# Swapping antibody residues against a bacterial DUF5666 protein

A lysine stands among a crowd of glutamates on the strands of the target, a bacterial DUF5666 domain-containing protein. The binder is an antibody Fv with chains VH and VL. All structures and effects on binding here are computed predictions, presumably reasonable guesses, and none is measured.

Target: MKHLIGMLLLAGTVLSASPSIQAGEEFYGTIEKRPEGKVGTWTIGGREVVVTEKTKLEEDEGPLVVGACVEVEYEGDSVEEIETEKPEKCRKGRNPS

Starting design: VH: EVQLVESGGGLVQPGRSLRLSCAASGFTFSLYSMHWVRQVPGKGLEWVSGISEDGSSTGYVKSVKGRFTISRDNAKNSLYLQMNSLRAEDTALYYCVKVDILKRSNKLKTSWGQGTLVTVSS VL: DIQMTQSPSTLSASVGDRVTITCRASQSIRKLLAWYQQKPGKAPKFLIYKASNLSRGTPSRFSGSGDGTEFSLTISSLQPDDFATYYCLEYFQLPWTFGQGTKVEIK

Structure prediction before any mutation:
Amino acid sequence: MKHLIGMLLLAGTVLSASPSIQAGEEFYGTIEKRPEGKVGTWTIGGREVVVTEKTKLEEDEGPLVVGACVEVEYEGDSVEEIETEKPEKCRKGRNPS
Amino acid sequence: EVQLVESGGGLVQPGRSLRLSCAASGFTFSLYSMHWVRQVPGKGLEWVSGISEDGSSTGYVKSVKGRFTISRDNAKNSLYLQMNSLRAEDTALYYCVKVDILKRSNKLKTSWGQGTLVTVSS
Amino acid sequence: DIQMTQSPSTLSASVGDRVTITCRASQSIRKLLAWYQQKPGKAPKFLIYKASNLSRGTPSRFSGSGDGTEFSLTISSLQPDDFATYYCLEYFQLPWTFGQGTKVEIK
Repeated sequence: MKHLIGMLLLAGTVLSASPSIQAGEEFYGTIEKRPEGKVGTWTIGGREVVVTEKTKLEEDEGPLVVGACVEVEYEGDSVEEIETEKPEKCRKGRNPS
Repeated sequence: EVQLVESGGGLVQPGRSLRLSCAASGFTFSLYSMHWVRQVPGKGLEWVSGISEDGSSTGYVKSVKGRFTISRDNAKNSLYLQMNSLRAEDTALYYCVKVDILKRSNKLKTSWGQGTLVTVSS
Repeated sequence: DIQMTQSPSTLSASVGDRVTITCRASQSIRKLLAWYQQKPGKAPKFLIYKASNLSRGTPSRFSGSGDGTEFSLTISSLQPDDFATYYCLEYFQLPWTFGQGTKVEIK
């Protein structure tokens, strides 16, 4: 006395999207938050930026502190470099006023 | 602030040896390739040698290959150039150069020391 | 090895002039060309990377162009601070090669 129950096997194939390459991947933003050390998640221009031991930090235009204007450069999905910039680089285009 | 301070230049006779040093500060030394560029006083620039971030790859201009050896000590933030069998044509101001190249964008940035003068004369 | 031919060797100009310096590579270097400015007794100052991109601190009167084998540096209105020697550099492959330099001097 055994009922054979048909099992519907749904083999979901999840295609993992490769990390997208963002051509011309740089942006300017003000440091809003960072960890006390180098490594961790920084908030720059409202974006979360993951900084690792391999991330290059450049302080030619001053220290990388909260309030500093920086350029963030990506290699693929990872941040390759963060460097201080003159404050005018962090102004976005807007209507002339 | 990036600082590159060369030392070890001087007056030496042909056939002798000299060791140049470059003390680096103000950046994470091990993340950048380092290079030597020389200039004969009053003349143009010549790339001499370069070394990769971890020291695993080196390059030399043909005229110094086999005579010069570039090396780095990442623990001491220092770059070196061992110059053997020196010739009169090696007389130049030798610059230490920090090189930053972003792999995908090919953005280049270089930082230069003040140079150390090597004079090879009998 | 790549040969870099820079011209002219010397350029006499006045303040306010538009000046153009050229570099030619013996093979394609794509856009991997930099420009440097050097004044006597000083290390070279980095101006332009990737043929046309101004480095930090380069005045907007400087511009670069080119792709492949032919490249130029233009100063739209020459200033007193611009009298110097200019070098191109290919960074496409080792050994890297500088042009021979162009001395820009007052008329």

Numbering runs sequentially along each chain and follows no antibody scheme. Binder residues are marked VH or VL.

## VH Thr28→Gln + VH Arg104→Val

Q: VH Thr28 lies in CDR-H1 and VH Arg104 in CDR-H3. Their contacts are unknown, since the starting design cannot be placed reliably on the target. Is swapping them for glutamine and valine favourable or unfavourable for binding?

A: Strongly favourable, as predicted. The antibody now settles into a pose, with VH Gln28 hydrogen-bonding to target Lys38 and VH Val104 resting against target Glu75. Glutamine's longer reach may help, as may valine's compactness, but this candidate cannot separate them. Both swaps carry forward.

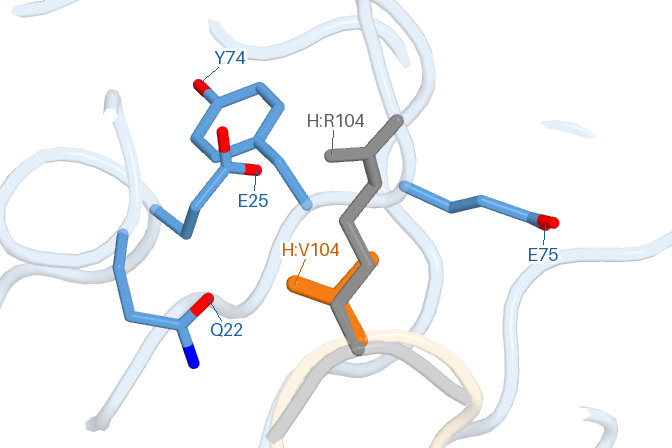
VH Arg104→Val is overlaid near target Gln22, Glu25, Tyr74 and Glu75, with the old side chain gray, the new one orange and target residues blue. Here and below, any dashes link polar atoms that lie close in one sampled model; a bond that most other predictions lack is treated as absent in the text.

## VH Asp100→Glu + VL Tyr91→Trp

Q: VH Asp100 in CDR-H3 forms a salt bridge with target Lys56, close to the like charges of target Glu58 and Glu81. VL Tyr91 in CDR-L3 has no stable contact. Would glutamate and tryptophan be expected to raise or lower binding relative to the best design so far?

A: Lower it sharply, most likely, and no reliable pose remains. A longer acid may press into the target's glutamates, or tryptophan may crowd the antibody's loops. Neither swap is kept.

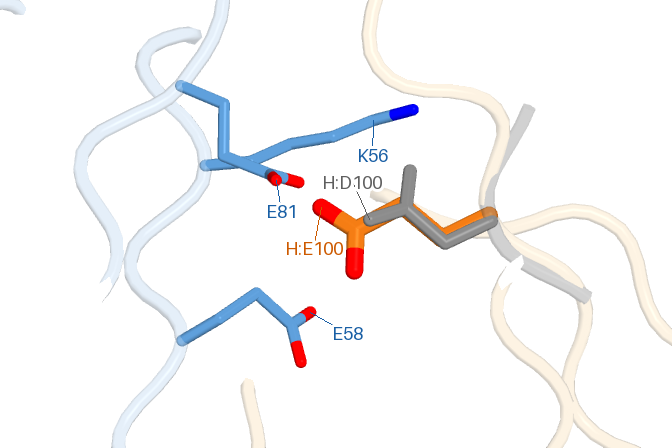
VH Asp100→Glu is overlaid near target Lys56, Glu58 and Glu81.

## VH Ser56→Arg + VL Leu94→Met

Q: VH Ser56 in CDR-H2 has no regular partner, while VL Leu94 in CDR-L3 lies against target Leu4 and Ile5. Do arginine and methionine undermine the best design so far?

A: No, predicted binding keeps pace. VH Arg56 finds no partner, VL Met94 retains a hydrophobic contact with target Ile5, and a shifted pose brings VL Arg56 against target Glu83. With no net gain, both swaps are dropped.

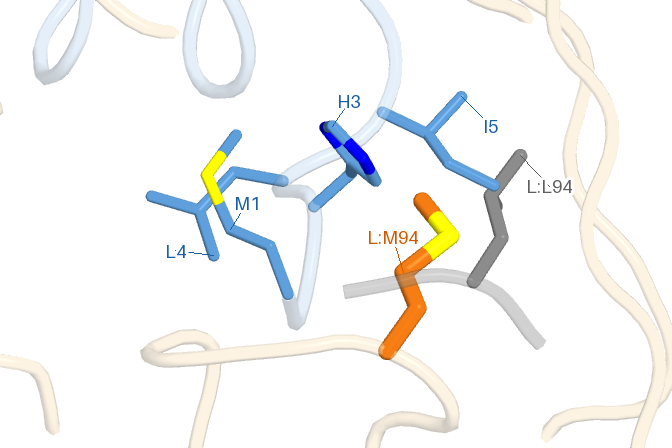
VL Leu94→Met appears with target Met1, His3, Leu4 and Ile5.

## VH Glu53→Gln

Q: VH Glu53 in CDR-H2 only grazes target His3. Is its neutral counterpart, glutamine, favourable or unfavourable?

A: Unfavourable, in the prediction. VH Gln53 lies against target Gln22 and hydrogen-bonds to its backbone, but the antibody adopts a different pose. The new bond apparently does not compensate for the rearrangement, so glutamate stays.

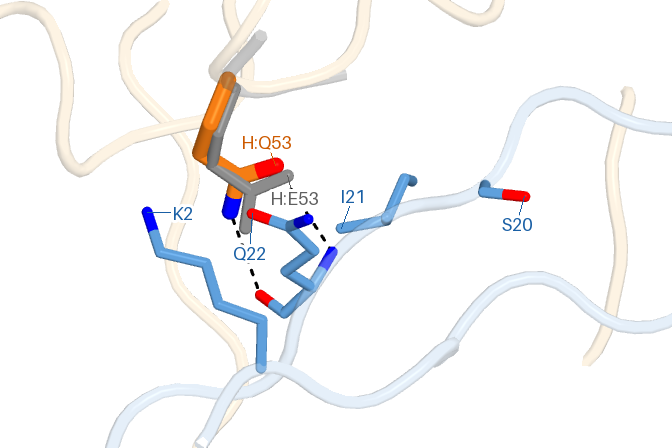
VH Glu53→Gln is overlaid near target Lys2, Ser20, Ile21 and Gln22.

## VH Ser57→Asn + VH Val104→Arg

Q: VH Ser57 in CDR-H2 touches target Met1 and hydrogen-bonds to its backbone, while VH Val104 meets target Glu75. Would asparagine and a return to arginine raise or lower binding?

A: Neither; predicted binding is about unchanged. VH Asn57 loses target Met1, and VH Arg104 settles against target Gly24 as the pose shifts. Valine thus looks dispensable, which hints that VH Gln28 matters in the earlier gain. Neither swap is adopted.

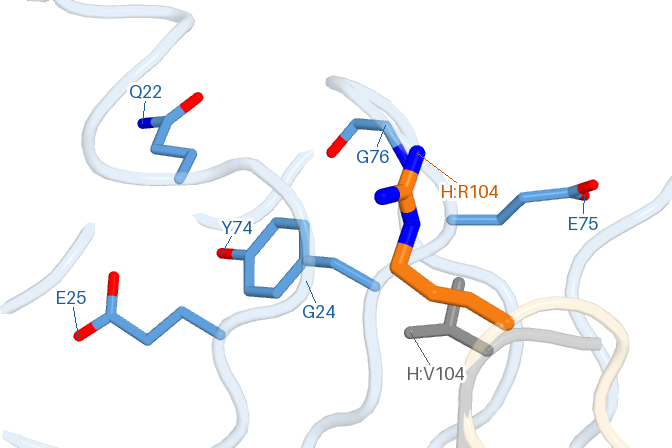
VH Val104→Arg appears with target Gln22, Gly24, Glu25, Tyr74, Glu75 and Gly76.

## VL Arg30→Leu

Q: VL Arg30 in CDR-L1 makes no lasting target contact. Does leucine undermine the best design so far?

A: No, it is predicted to keep pace. The pose shifts, but leucine also finds nothing to hold, suggesting that charge here matters little. Arginine stays.

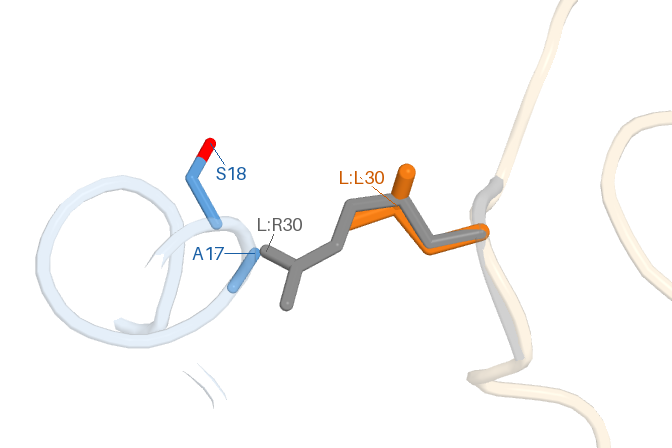
VL Arg30→Leu is overlaid near target Ala17 and Ser18.

## VH Asp100→Asn + VL Lys31→Ser

Q: VH Asp100 pairs with target Lys56 beside target Glu58 and Glu81. VL Lys31 in CDR-L1 has no stable partner. Are asparagine and serine favourable or unfavourable?

A: Favourable, as modelled. In a shifted pose, VH Asn100 hydrogen-bonds to target Lys56 and Glu81. An amide can accept a bond from lysine and donate one to glutamate, plausibly turning repulsion into attraction, though the VL swap may also contribute. Both carry forward.

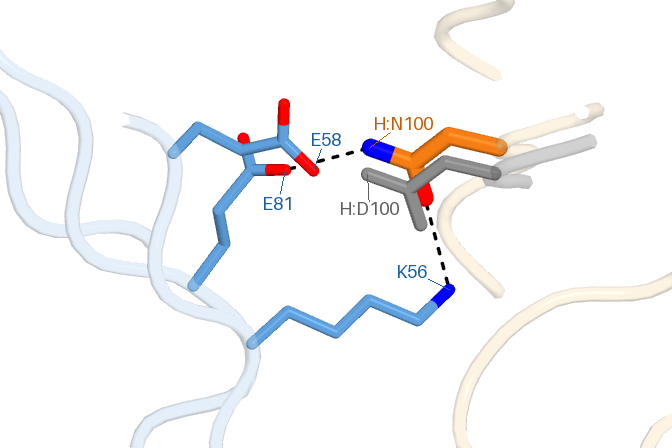
VH Asp100→Asn appears with target Lys56, Glu58 and Glu81.

## VH Leu102→Phe + VH Val104→Lys

Q: In CDR-H3, VH Leu102 lies across target Glu73, Glu80 and Glu81, and VH Val104 touches target Glu75. Would phenylalanine and lysine be expected to raise or lower binding?

A: Lower it greatly, most likely. VH Phe102 keeps target Glu73 and Glu81 but loses Glu80, and VH Lys104 moves to target Glu25. Hydrogen bonds also vanish between the VH Lys103 backbone and target Glu80, and between VH Ser105 and target Glu73. Since arginine is tolerated at VH 104, positive charge alone is a poor explanation; the bulky ring may displace the loop. Both swaps are dropped.

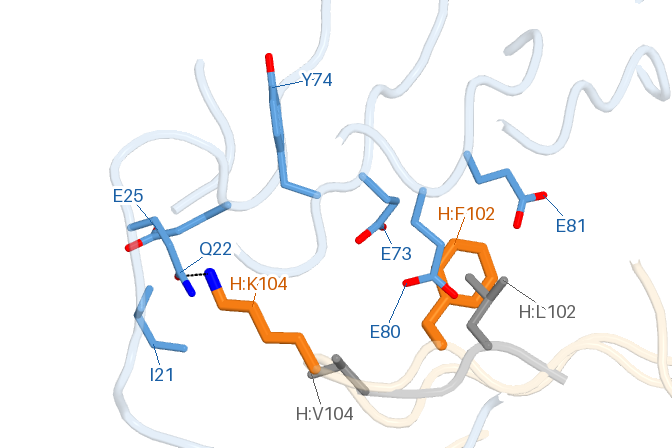
VH Leu102→Phe + VH Val104→Lys appear with target Ile21, Gln22, Glu25, Glu73, Tyr74, Glu80 and Glu81.

## VL Arg56→His

Q: VL Arg56 in CDR-L2 leans on target Glu61 and forms salt bridges with target Glu61, Glu83 and Glu85. Does histidine undermine what the best design so far does well?

A: No, it builds on it, improving predicted binding. The pose shifts, and VL His56 touches and hydrogen-bonds to target Glu61. The contacts alone do not explain the gain, although exposed salt bridges often repay little of the cost of shedding water and immobilising a long side chain. Histidine carries forward.

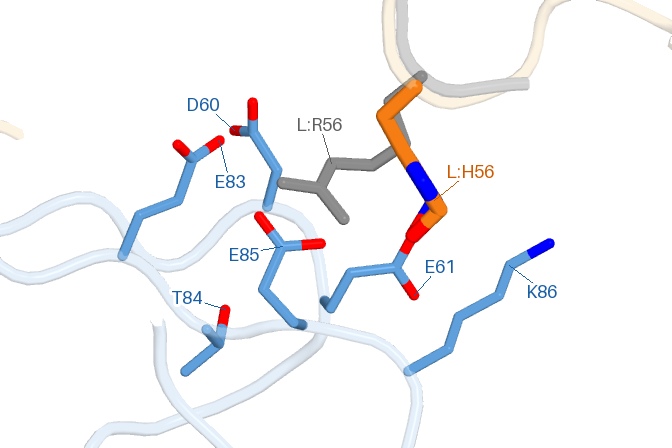
VL Arg56→His appears with target Asp60, Glu61, Glu83, Thr84, Glu85 and Lys86.

## VL Arg30→Leu, revisited

Q: VL Arg30 now brushes target Ser20. Is leucine favourable or unfavourable in this setting?

A: Neither; it looks neutral in the prediction. Leucine has no lasting contact, while a shift brings VH Lys103 against target Glu80. The light touch on target Ser20 seems to count for little. The swap is not kept.

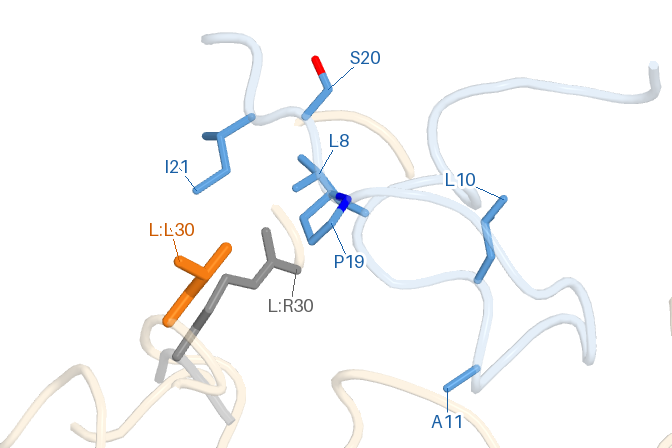
VL Arg30→Leu appears with target Leu8, Leu10, Ala11, Pro19, Ser20 and Ile21.

## VH Asn100→His + VL Gln93→Met

Q: VH Asn100 rests on target Lys56 and hydrogen-bonds to it and to target Glu81. VL Gln93 in CDR-L3 has no regular partner. Would histidine and methionine be expected to raise or lower binding?

A: Lower it substantially, most likely. VH His100 touches target Lys56 and Glu58 and still bonds to target Glu81, but the hydrogen bond to the lysine is gone. In the shifted pose, VH Lys107 gains a salt bridge to target Glu81 without rescuing the candidate. The ring probably fits less well than the amide, though methionine may share the blame. Neither is kept.

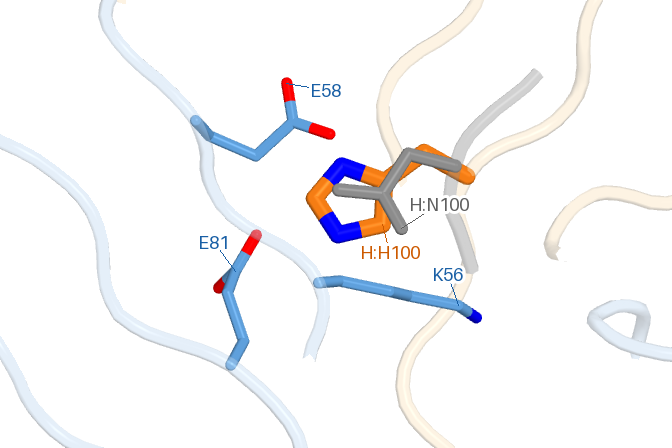
VH Asn100→His appears with target Lys56, Glu58 and Glu81.

## VH Asn106→Leu + VL Trp96→Phe

Q: Neither VH Asn106 in CDR-H3 nor VL Trp96 in CDR-L3 consistently meets the target. Do leucine and phenylalanine undermine the best design so far?

A: No, modelled binding keeps pace, and neither new residue engages. As the pose shifts, VH Lys103 meets target Glu80, and VL His56 touches target Glu83 while losing its hydrogen bond to target Glu61. That bond therefore seems replaceable. Both swaps are set aside.

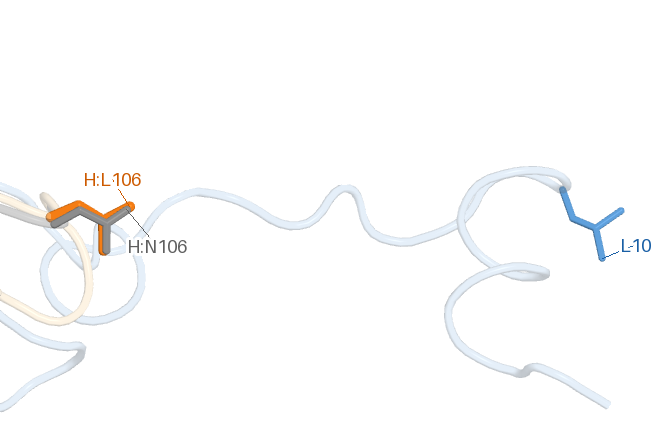
VH Asn106→Leu appears with target Leu10.

## VH Gly59→Met + VH Lys109→Leu

Q: VH Gly59 in CDR-H2 has no stable contact. VH Lys109 in CDR-H3 lies along target Glu58 and forms salt bridges with target Glu58, Asp60 and Glu83. Are methionine and leucine favourable or unfavourable?

A: Strongly unfavourable, by prediction, leaving no dependable pose. Leucine cannot balance this acidic cluster, which is the likely cause, but replacing glycine could also distort the antibody. Both swaps are dropped.

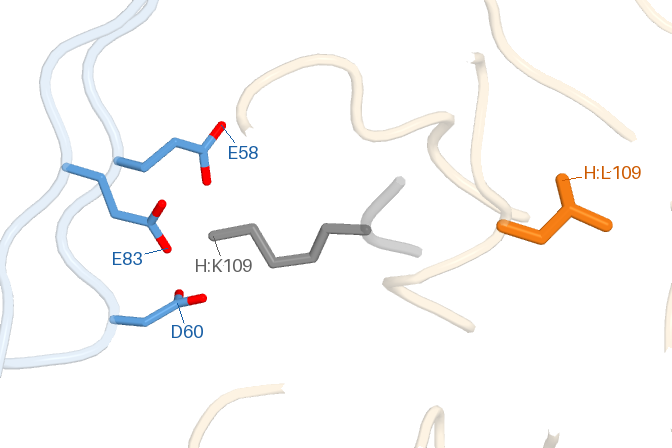
VH Lys109→Leu is overlaid near target Glu58, Asp60 and Glu83.

## VH Thr58→Gln + VL Arg30→Lys

Q: VH Thr58 in CDR-H2 grazes target Leu4, and VL Arg30 grazes target Ser20. Would glutamine and lysine raise or lower binding?

A: Neither; computed binding stays about level. Both faint contacts disappear, and a shift brings VH Lys103 against target Glu80. The swapped positions appear peripheral, and neither change is kept.

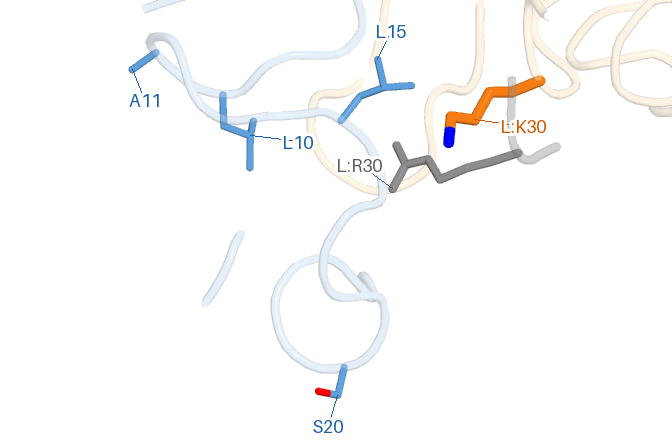
VL Arg30→Lys appears with target Leu10, Ala11, Leu15 and Ser20.

## VH Thr58→Ile + VH Asn106→His

Q: VH Thr58 just reaches target Leu4, while VH Asn106 lacks a regular partner. Do isoleucine and histidine undermine the best design so far?

A: No, they are predicted to keep pace. In a shifted pose, VH Ile58 only brushes target Met1 and VH His106 remains unengaged, presumably too little contact to matter. Neither is adopted.

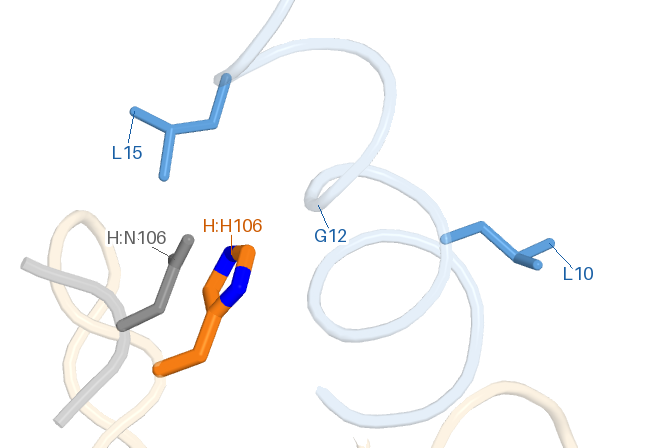
VH Asn106→His appears with target Leu10, Gly12 and Leu15.

## VL Leu32→Val + VL Tyr91→Phe

Q: VL Leu32 in CDR-L1 and VL Tyr91 in CDR-L3 make no lasting target contact. Is trimming them to valine and phenylalanine favourable or unfavourable?

A: Unfavourable, as modelled. The pose shifts, VL Val32 finds no partner, and VL Phe91 skims target Val14. These contacts do not explain the loss; the original residues may support the binding loops from within. Both swaps are dropped.

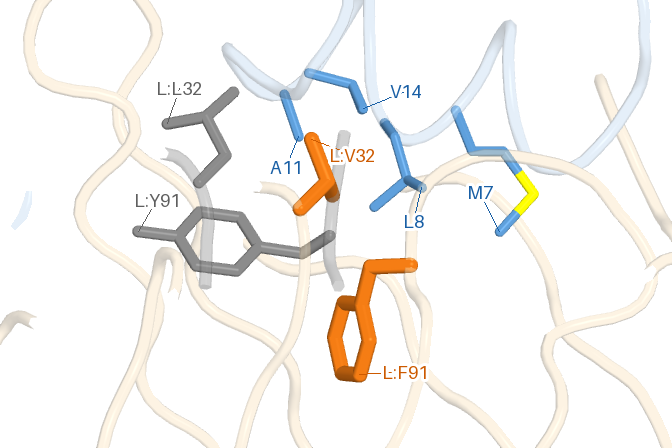
VL Leu32→Val + VL Tyr91→Phe appear with target Met7, Leu8, Ala11 and Val14.

## The resulting design

The best design overall carries VH Thr28→Gln + VH Asp100→Asn + VH Arg104→Val + VL Lys31→Ser + VL Arg56→His. It is predicted to bind far better than the start, with moderate confidence in its interface.

Final design: VH: EVQLVESGGGLVQPGRSLRLSCAASGFQFSLYSMHWVRQVPGKGLEWVSGISEDGSSTGYVKSVKGRFTISRDNAKNSLYLQMNSLRAEDTALYYCVKVNILKVSNKLKTSWGQGTLVTVSS VL: DIQMTQSPSTLSASVGDRVTITCRASQSIRSLLAWYQQKPGKAPKFLIYKASNLSHGTPSRFSGSGDGTEFSLTISSLQPDDFATYYCLEYFQLPWTFGQGTKVEIK

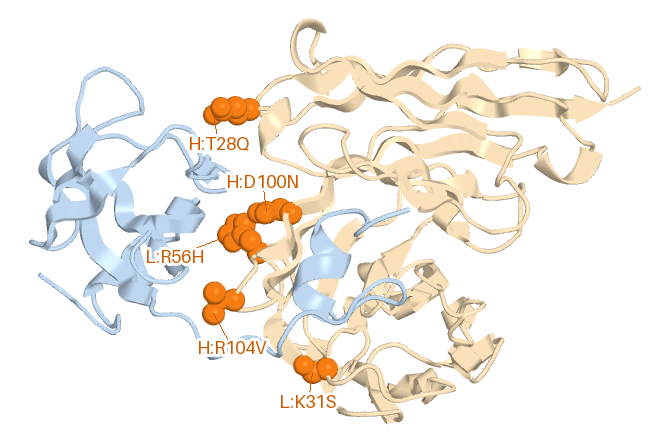
The whole complex shows the target in pale blue and the binder in pale orange, with side chains that differ from the start as orange spheres.

## What this target wants

The predictions favour an interface carried by CDR-H3, with positive charge facing the acidic cluster. VH Lys109 pairs with target Glu58, Asp60 and Glu83, VH Lys98 with target Glu58, and VH Lys107 with target Glu71 and Glu83. Where target Lys56 interrupts the acids, they favour a small neutral amide at VH 100. Leucine at VH 102 fits alongside the hydrogen bonds of VH Ser105 and the VH Lys103 backbone, while VH 104 accepts valine or arginine.

Around this core, the predictions favour glutamine at VH 28, reaching target Lys38, and histidine over arginine at VL 56, the only gain traced to a single swap. VH Leu31 and VH Tyr32 also cover target Lys56.

They argue against neutralising VH Glu53. Less directly, because the swaps come in pairs, they disfavour an acid or a ring at VH 100, phenylalanine at VH 102, a hydrophobic residue at VH 109, and changes to VL Leu32 and VL Tyr91. The swaps tried at VH 56–58, VH 106, VL 30, VL 94 and VL 96 offer no clear predicted gain.